User: The target is the Antitoxin Xre/MbcA/ParS-like toxin-binding domain-containing protein from Mycobacteriaceae.

Target sequence: MLVFPTFQVAADDTLLPGLGRIVATLARGTADSWQIALWMRTSSDQLHGRTPHEALQQGRSDAVERLAAQTATRWRSH

Starting nanobody, numbered sequentially like the target: QVQLVESGGGLVQAGASLRLSCAASGSLLGFSDASIGWYRQAPGKQRELVAAIRLRSGSTNYADSVKGRFTISRDRAKNMVYLQMNSLKPEDTAVYYCNFELRIGEYTLYSWGQGTQVTVSS

Structure prediction before any mutation:
Amino acid sequence: MLVFPTFQVAADDTLLPGLGRIVATLARGTADSWQIALWMRTSSDQLHGRTPHEALQQGRSDAVERLAAQTATRWRSH
Amino acid sequence: QVQLVESGGGLVQAGASLRLSCAASGSLLGFSDASIGWYRQAPGKQRELVAAIRLRSGSTNYADSVKGRFTISRDRAKNMVYLQMNSLKPEDTAVYYCNFELRIGEYTLYSWGQGTQVTVSS
Repeated sequence: MLVFPTFQVAADDTLLPGLGRIVATLARGTADSWQIALWMRTSSDQLHGRTPHEALQQGRSDAVERLAAQTATRWRSH
Repeated sequence: QVQLVESGGGLVQAGASLRLSCAASGSLLGFSDASIGWYRQAPGKQRELVAAIRLRSGSTNYADSVKGRFTISRDRAKNMVYLQMNSLKPEDTAVYYCNFELRIGEYTLYSWGQGTQVTVSS
């Protein structure tokens, strides 16, 4: 139906593959864009000390999505 | 994910009116910083902003070339955004695209519709 991808950042799409998928996953637990922005910059032991931003740059989108799913569940519980 | 479907384009005479519709769906429509807008692209030109509306506040923004002639509005219950185009001119001829935009800190997410052709004959 749609010609264009749902998530594209004009200058940044090639640097953060999977960002749209990660944001959609987090959206299950919050409608607050600032909460998501902060999460993207917060390092995690599950990402071996990386932030989600850094992990996406390194092609680890599956690991980031798993963490995002856990996070969204946690946000719904509180 | 946000999906956008445009409708309402067509061929009209100069001076006529036309209303474009954008049906929006998806999980990201609930964010307060989200906006939906209309862009247009004529052959050989860059895509340009026509009008936009912020979904939470209802604030609108218009290109100078359409102020007073075009009105963007929304139906919050149906997740529809409309562009009412009055006093159409041949220079309004373009493909019109509905666009979703969400800013998340340093990131900006976009989604685009497929586009609808508007042709204004003299």

Model: All structures and binding changes discussed here are computational predictions, not experimental observations.

User: Binder T108, in CDR3, only grazes target V9. Say we engineer T108->I into the binder. Gain, loss, or no real change in binding?

Model: No real change is predicted, so the starting design remains the current lead. Isoleucine brushes target Q8 and V9, probably burying too little of its hydrophobic surface to matter.

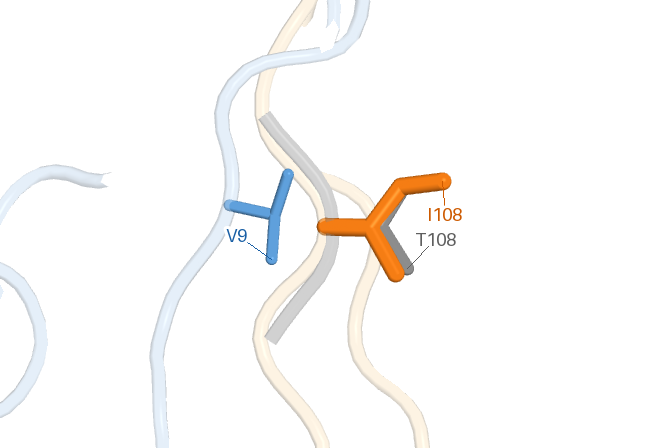
T108->I beside target V9, with the old side chain gray, the new one orange and the target's residues blue. Dashes in these pictures mark polar contacts in a single prediction; only those that persist from model to model count as bonds in the text.

User: Next door, binder L109 rests against L19 and V23 on a target helix. Is binding worse or better with L109->W?

Model: Far worse in the prediction, so leucine stays. The variant has no reliable placement on the target. A plausible reason is that tryptophan's large ring cannot fit where leucine does.

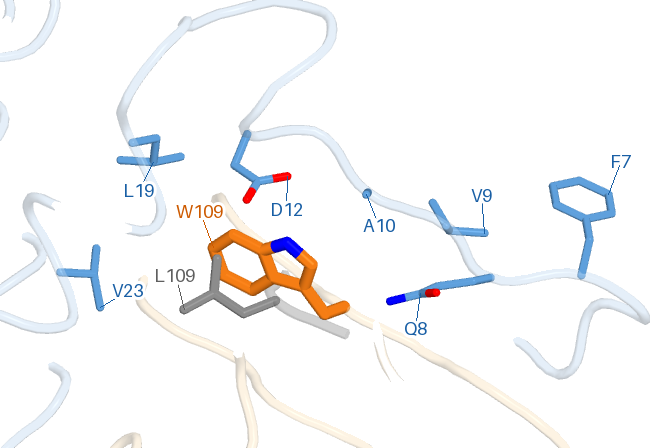
L109->W with target residues including V9, L19 and V23.

User: Binder F31, in CDR1, lies against target A27, A31, D32, S33 and I36. In CDR3, E106 forms a salt bridge with target R41, and S111 skims target T6. I'm thinking about F31->G, E106->N and S111->T. Worth it?

Model: Probably not; binding is predicted to fall, and the current lead stands. G31 and T111 make no lasting contact, while N106 only brushes target W34 and R41. The binder shifts, and its I104 loses its packing against target A37. Losing the ring or the charge pair could each be costly, but their effects cannot be separated here.

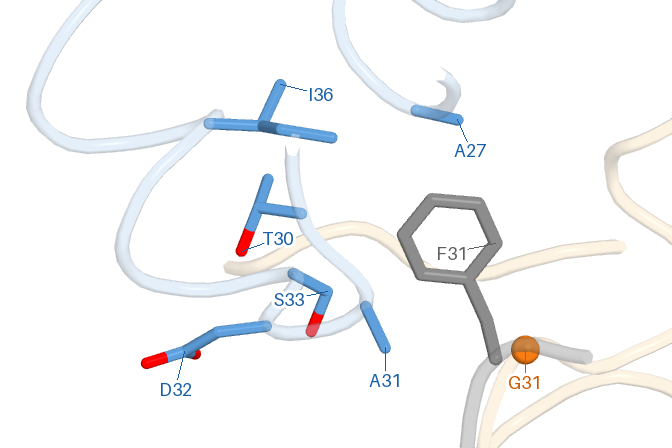
F31->G with target A27, T30, A31, D32, S33 and I36.

User: Binder Y107, in CDR3, nestles among target L16, L19, M40 and H53 and hydrogen-bonds to that histidine. Binder T108 and S111 lightly touch target V9 and T6, respectively. Should I expect Y107->S, T108->V and S111->L to boost binding?

Model: No, expect a steep decline; none is carried forward. No dependable bound arrangement emerges. Serine would leave the tyrosine's largely hydrophobic pocket empty, which is a likely cause, though the other swaps may contribute.

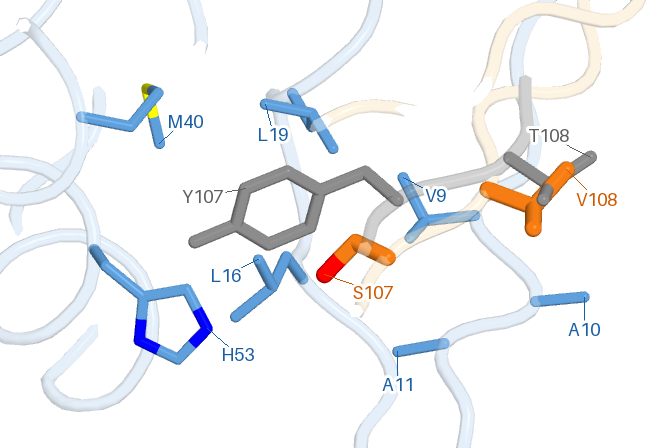
Y107->S and T108->V with target residues including V9, L16, L19, M40 and H53.

User: Binder L28, in CDR1, leans on target V23, while CDR3's G105 and T108 graze target A37 and V9. L28->R, G105->N and T108->Q: keep or toss, binding-wise?

Model: Toss; predicted binding worsens. The binder shifts and its R28 finds no steady partner. Yet N105 settles against target A37, Q108 makes a backbone-to-backbone hydrogen bond with target A11, and Y107 gains a hydrogen bond to target R41. These additions may not repay the lost leucine packing, but the contacts alone do not settle the cause.

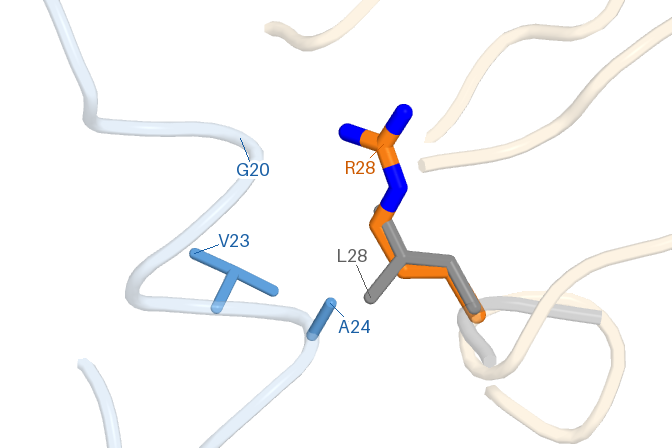
L28->R near target G20, V23 and A24, with the old binder laid onto the new pose.

User: Binder F31 covers the target patch around A27 and I36, Y107 fills the pocket at target H53, and S111 skims target T6. What do F31->R, Y107->F and S111->N do to the strength of the complex?

Model: They are predicted to weaken it greatly, so all are dropped. The binder cannot be placed with confidence. Phenylalanine lacks the hydroxyl for bonding to target H53, and arginine brings charge to a mostly nonpolar patch; either could be responsible.

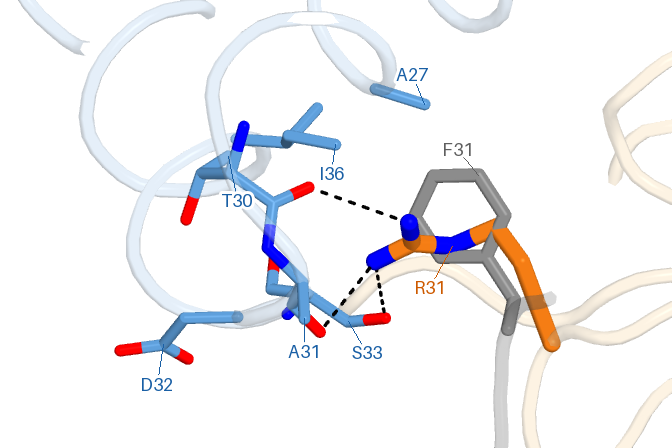
F31->R with target A27, T30, A31, D32, S33 and I36.

User: Binder D33, in CDR1, hydrogen-bonds to target S33. Say we put in D33->S. Gain, loss, or no real change?

Model: A predicted gain, and this variant becomes the current lead. The new serine has no steady target contact, but binder T108 gains a backbone-to-backbone hydrogen bond with target V9. The local contacts do not explain the improvement. Perhaps a carboxylate is costly to strip of water there, or sits poorly near target D32.

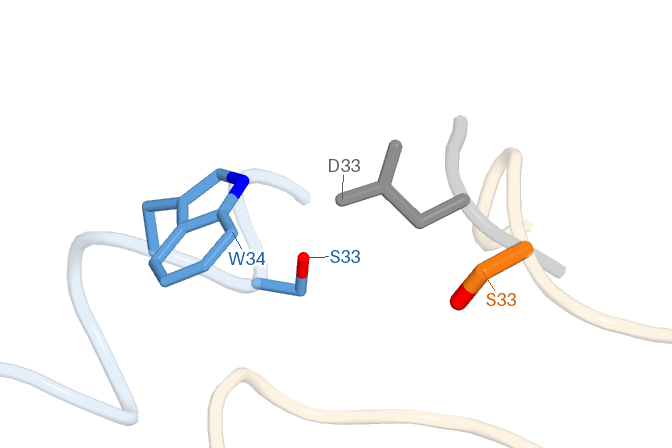
Binder D33->S beside target S33 and W34.

User: Binder S27, in CDR1, just reaches target A24. Binder Y107 now contacts target A10 as well as its usual pocket, and L109 meets target Q8, L19 and V23. Is binding worse or better with S27->G, Y107->Q and L109->F?

Model: Much worse, as modelled, and the current lead is unchanged. There is no trustworthy complex to read contacts from. Putting a polar amide in the tyrosine's place and a bulkier ring in the leucine's probably disrupts CDR3's hydrophobic fit, though no swap is isolated.

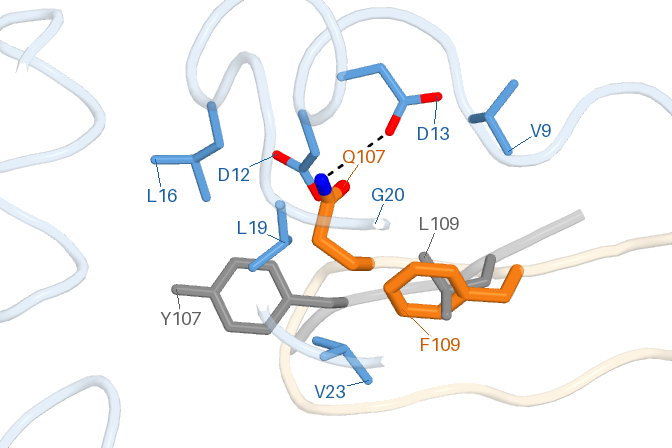
Y107->Q and L109->F with target residues including L16, L19, G20 and V23.

User: Binder F31 currently sits against target A27, A31, S33 and I36. I'm thinking about F31->L alone. Worth it?

Model: Not for binding; no real change is expected, so the current lead stands. Leucine keeps contact with target A27, A31 and I36. As the binder shifts, its S32 gains hydrogen bonds to target A31 and S33, while I104 loses its packing against target S33 and T108 its bond to target V9. These changes may cancel out, and an aromatic ring seems unnecessary here.

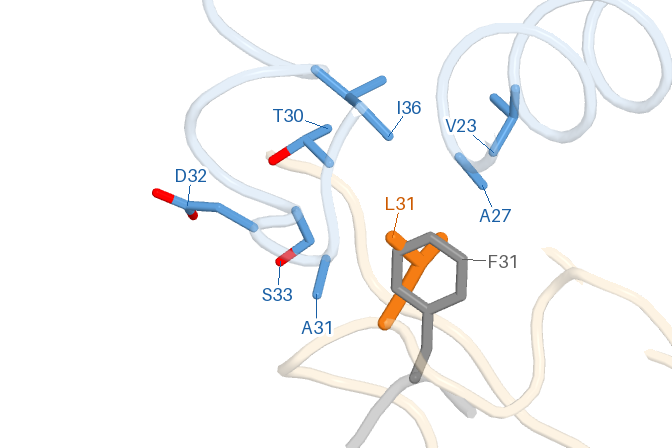
F31->L with target residues including A27, A31, S33 and I36.

User: Binder L28 rests on target V23, F31 covers that same patch, and T108 has its backbone bond to target V9. Should I expect L28->E, F31->L and T108->V to boost binding?

Model: Yes, a boost is predicted, and all three enter the current lead. Binder E28 lies against target A24, L31 against target A27, A31 and I36, and V108 brushes target F7 and Q8. In the shifted pose, binder S27 hydrogen-bonds to the backbone of target A24 and meets target A27, while binder S32 pairs backbones with target A31. Better seating of CDR1 may explain the gain. F31->L is neutral alone, so the benefit seems to need at least one of the other swaps.

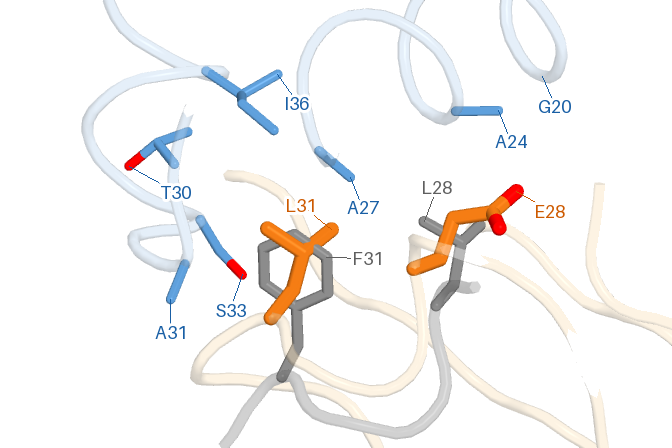
F31->L and L28->E with target residues including A24, A27, A31 and I36.

User: Binder L31 contacts target A27, A31 and I36, L109 contacts target L19 and V23, and Y110 grazes target Q8. L31->R, L109->P and Y110->A: keep or toss?

Model: Toss; computed binding worsens sharply, with no credible docked arrangement. Both leucines leave nonpolar patches, and proline may also distort the CDR3 backbone. The blame cannot be assigned to one swap.

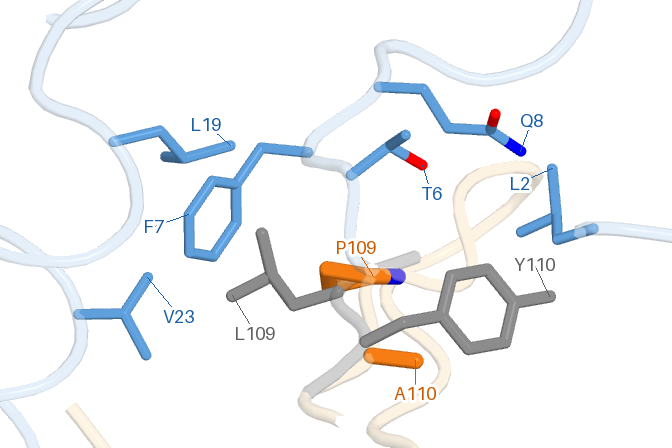
L109->P and Y110->A, laid onto the earlier design's pose, with target residues including Q8, L19 and V23.

User: Binder Y110 has only that glancing contact with target Q8. What does Y110->N do to the strength of the complex?

Model: Nothing notable is predicted, so the current lead keeps tyrosine. N110 makes a backbone-to-backbone hydrogen bond with target A11, to no evident benefit. The ring apparently contributes little in this design.

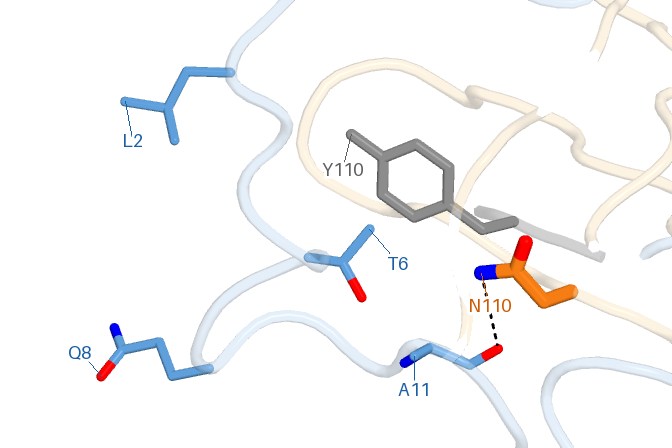
Y110->N with target L2, T6, Q8 and A11.

User: In the current lead, CDR1's G30 grazes target A31, and binder S33 now hydrogen-bonds to target S33. CDR3's L102 lightly touches target V23 and S33. Say we introduce G30->R, S33->G and L102->V. Gain, loss, or no real change?

Model: Gain, according to the prediction, making this the current lead. Binder R30 hydrogen-bonds to the backbone of target A27 and R28 and lies along target T30 and A31. Binder G33 has no stable contact, and V102 only skims target S33. Arginine may be capping the exposed carbonyls at the end of a target helix, although the two smaller residues could also help the loops settle.

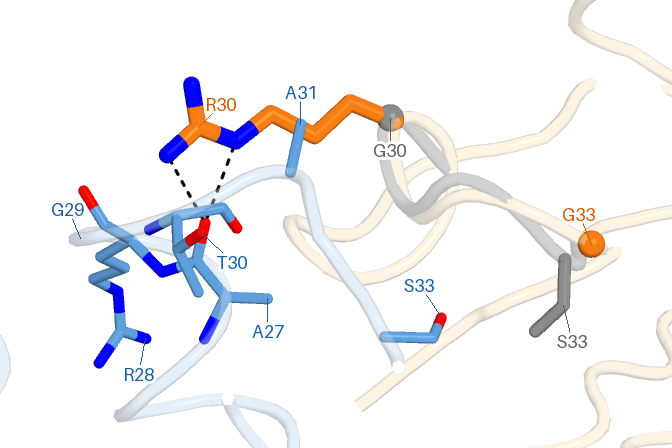
Binder G30->R and S33->G with target A27, R28, G29, T30, A31 and S33.

User: Binder V108 now presses against target Q8. Is binding worse or better with V108->F?

Model: Neither; predicted binding is about the same, and valine stays. The ring merely brushes target V9, A10 and A11, suggesting that this loop offers it no pocket to reward extra bulk.

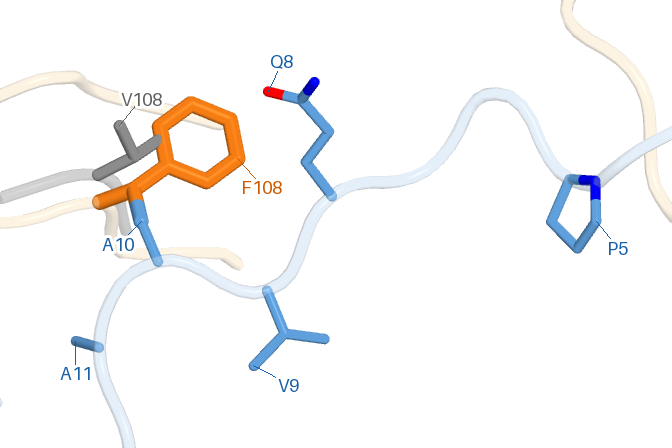
V108->F with target P5, Q8, V9, A10 and A11.

User: Binder L31 meets target A27, A31 and I36, E106 pairs with target R41, and Y107 sits among target L16, L19, M40 and H53. I'm thinking about L31->V, E106->D and Y107->K. Worth it?

Model: Probably not; binding is predicted to fall a long way, so the current lead holds. No convincing binding mode appears. Lysine would put charge in a largely hydrophobic pocket, and the shorter valine and aspartate may struggle to reach their partners. Any of these could contribute.

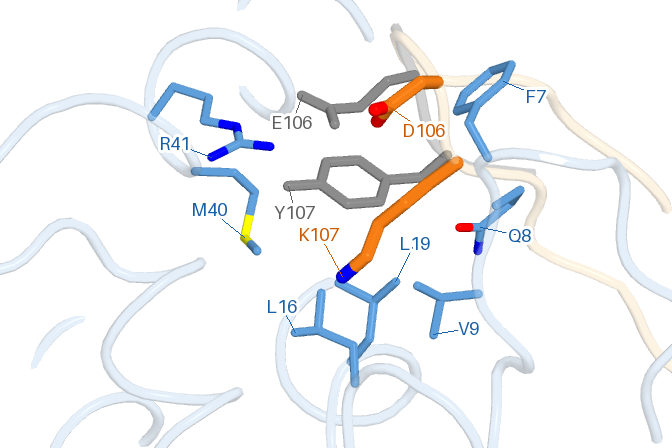
Y107->K and E106->D, laid onto the earlier design's pose, with target residues including L16, L19, M40 and R41.

User: Take binder Y107 alone, with that pocket and its hydrogen bond to target H53. Should I expect Y107->M to boost binding?

Model: No, expect a large decline; tyrosine stays. The binder adopts a different pose, with methionine only glancing off target L19, V23 and A37. This variant isolates the position and suggests that hydrophobicity is not enough: the pocket seems to need tyrosine's flat ring, its hydroxyl, or both.

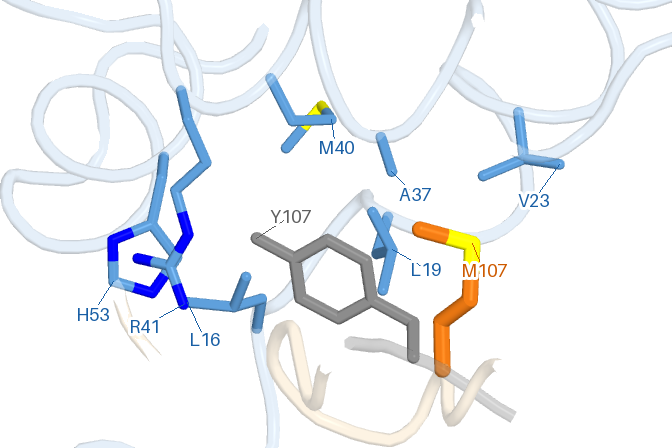
Y107->M with target L16, L19, V23, A37, M40, R41 and H53.

User: Binder S27 bonds to the backbone of target A24 and touches target A27. Binder R30 bonds to the backbone of target A27 and R28, and G105 grazes target W34 and A37. S27->N, R30->Y and G105->P: keep or toss?

Model: Toss; modelled binding is far worse. Binder N27 still touches target A27 but lacks the hydrogen bond, Y30 only skims target A31, and P105 rests against target S33, W34 and A37. Losing CDR1's bonds to the target backbone plausibly outweighs the added packing, though proline could also strain CDR3.

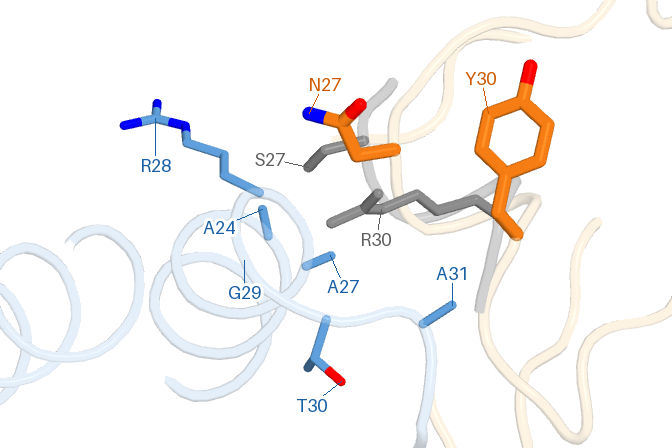
R30->Y and S27->N with target A24, A27, R28, G29, T30 and A31.

User: Which design comes out best overall?

Model: The current lead, carrying L28->E, G30->R, F31->L, D33->G (by way of serine), L102->V and T108->V. It is predicted to bind far better than the starting design, and its interface is modelled with confidence.

Its sequence: QVQLVESGGGLVQAGASLRLSCAASGSELRLSGASIGWYRQAPGKQRELVAAIRLRSGSTNYADSVKGRFTISRDRAKNMVYLQMNSLKPEDTAVYYCNFEVRIGEYVLYSWGQGTQVTVSS

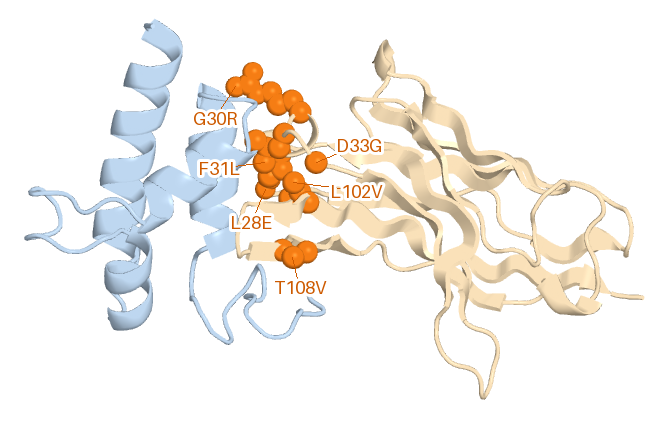
The whole final complex, with the target pale blue, the binder pale orange and side chains that differ from the start as orange spheres.

User: What does this target want from a binder?

Model: The predictions favor a closely fitted, hydrophobic CDR3. The clearest preferences are tyrosine at binder position 107, among target L16, L19, M40 and H53, and a leucine-sized side chain at 109, against target L19 and V23. Binder I104 adds packing around target V23 and I36, and E106 pairs with target R41, though neither is swapped alone.

In CDR1, they favor a hydrophobic residue at 31, either leucine or phenylalanine, and a small, uncharged one at 33. Binder S27, R30 and S32 hydrogen-bond to the target backbone, as does R56 in CDR2, although their individual contributions are uncertain. Binder positions 108 and 110 tolerate the single swaps tried without gaining from them.

The predictions argue against replacing Y107 or crowding position 109. Less directly, since the evidence comes from combined swaps, they disfavor arginine or glycine at 31, proline at 105 or 109, and giving up the salt bridge or CDR1's hydrogen bonds to the target backbone.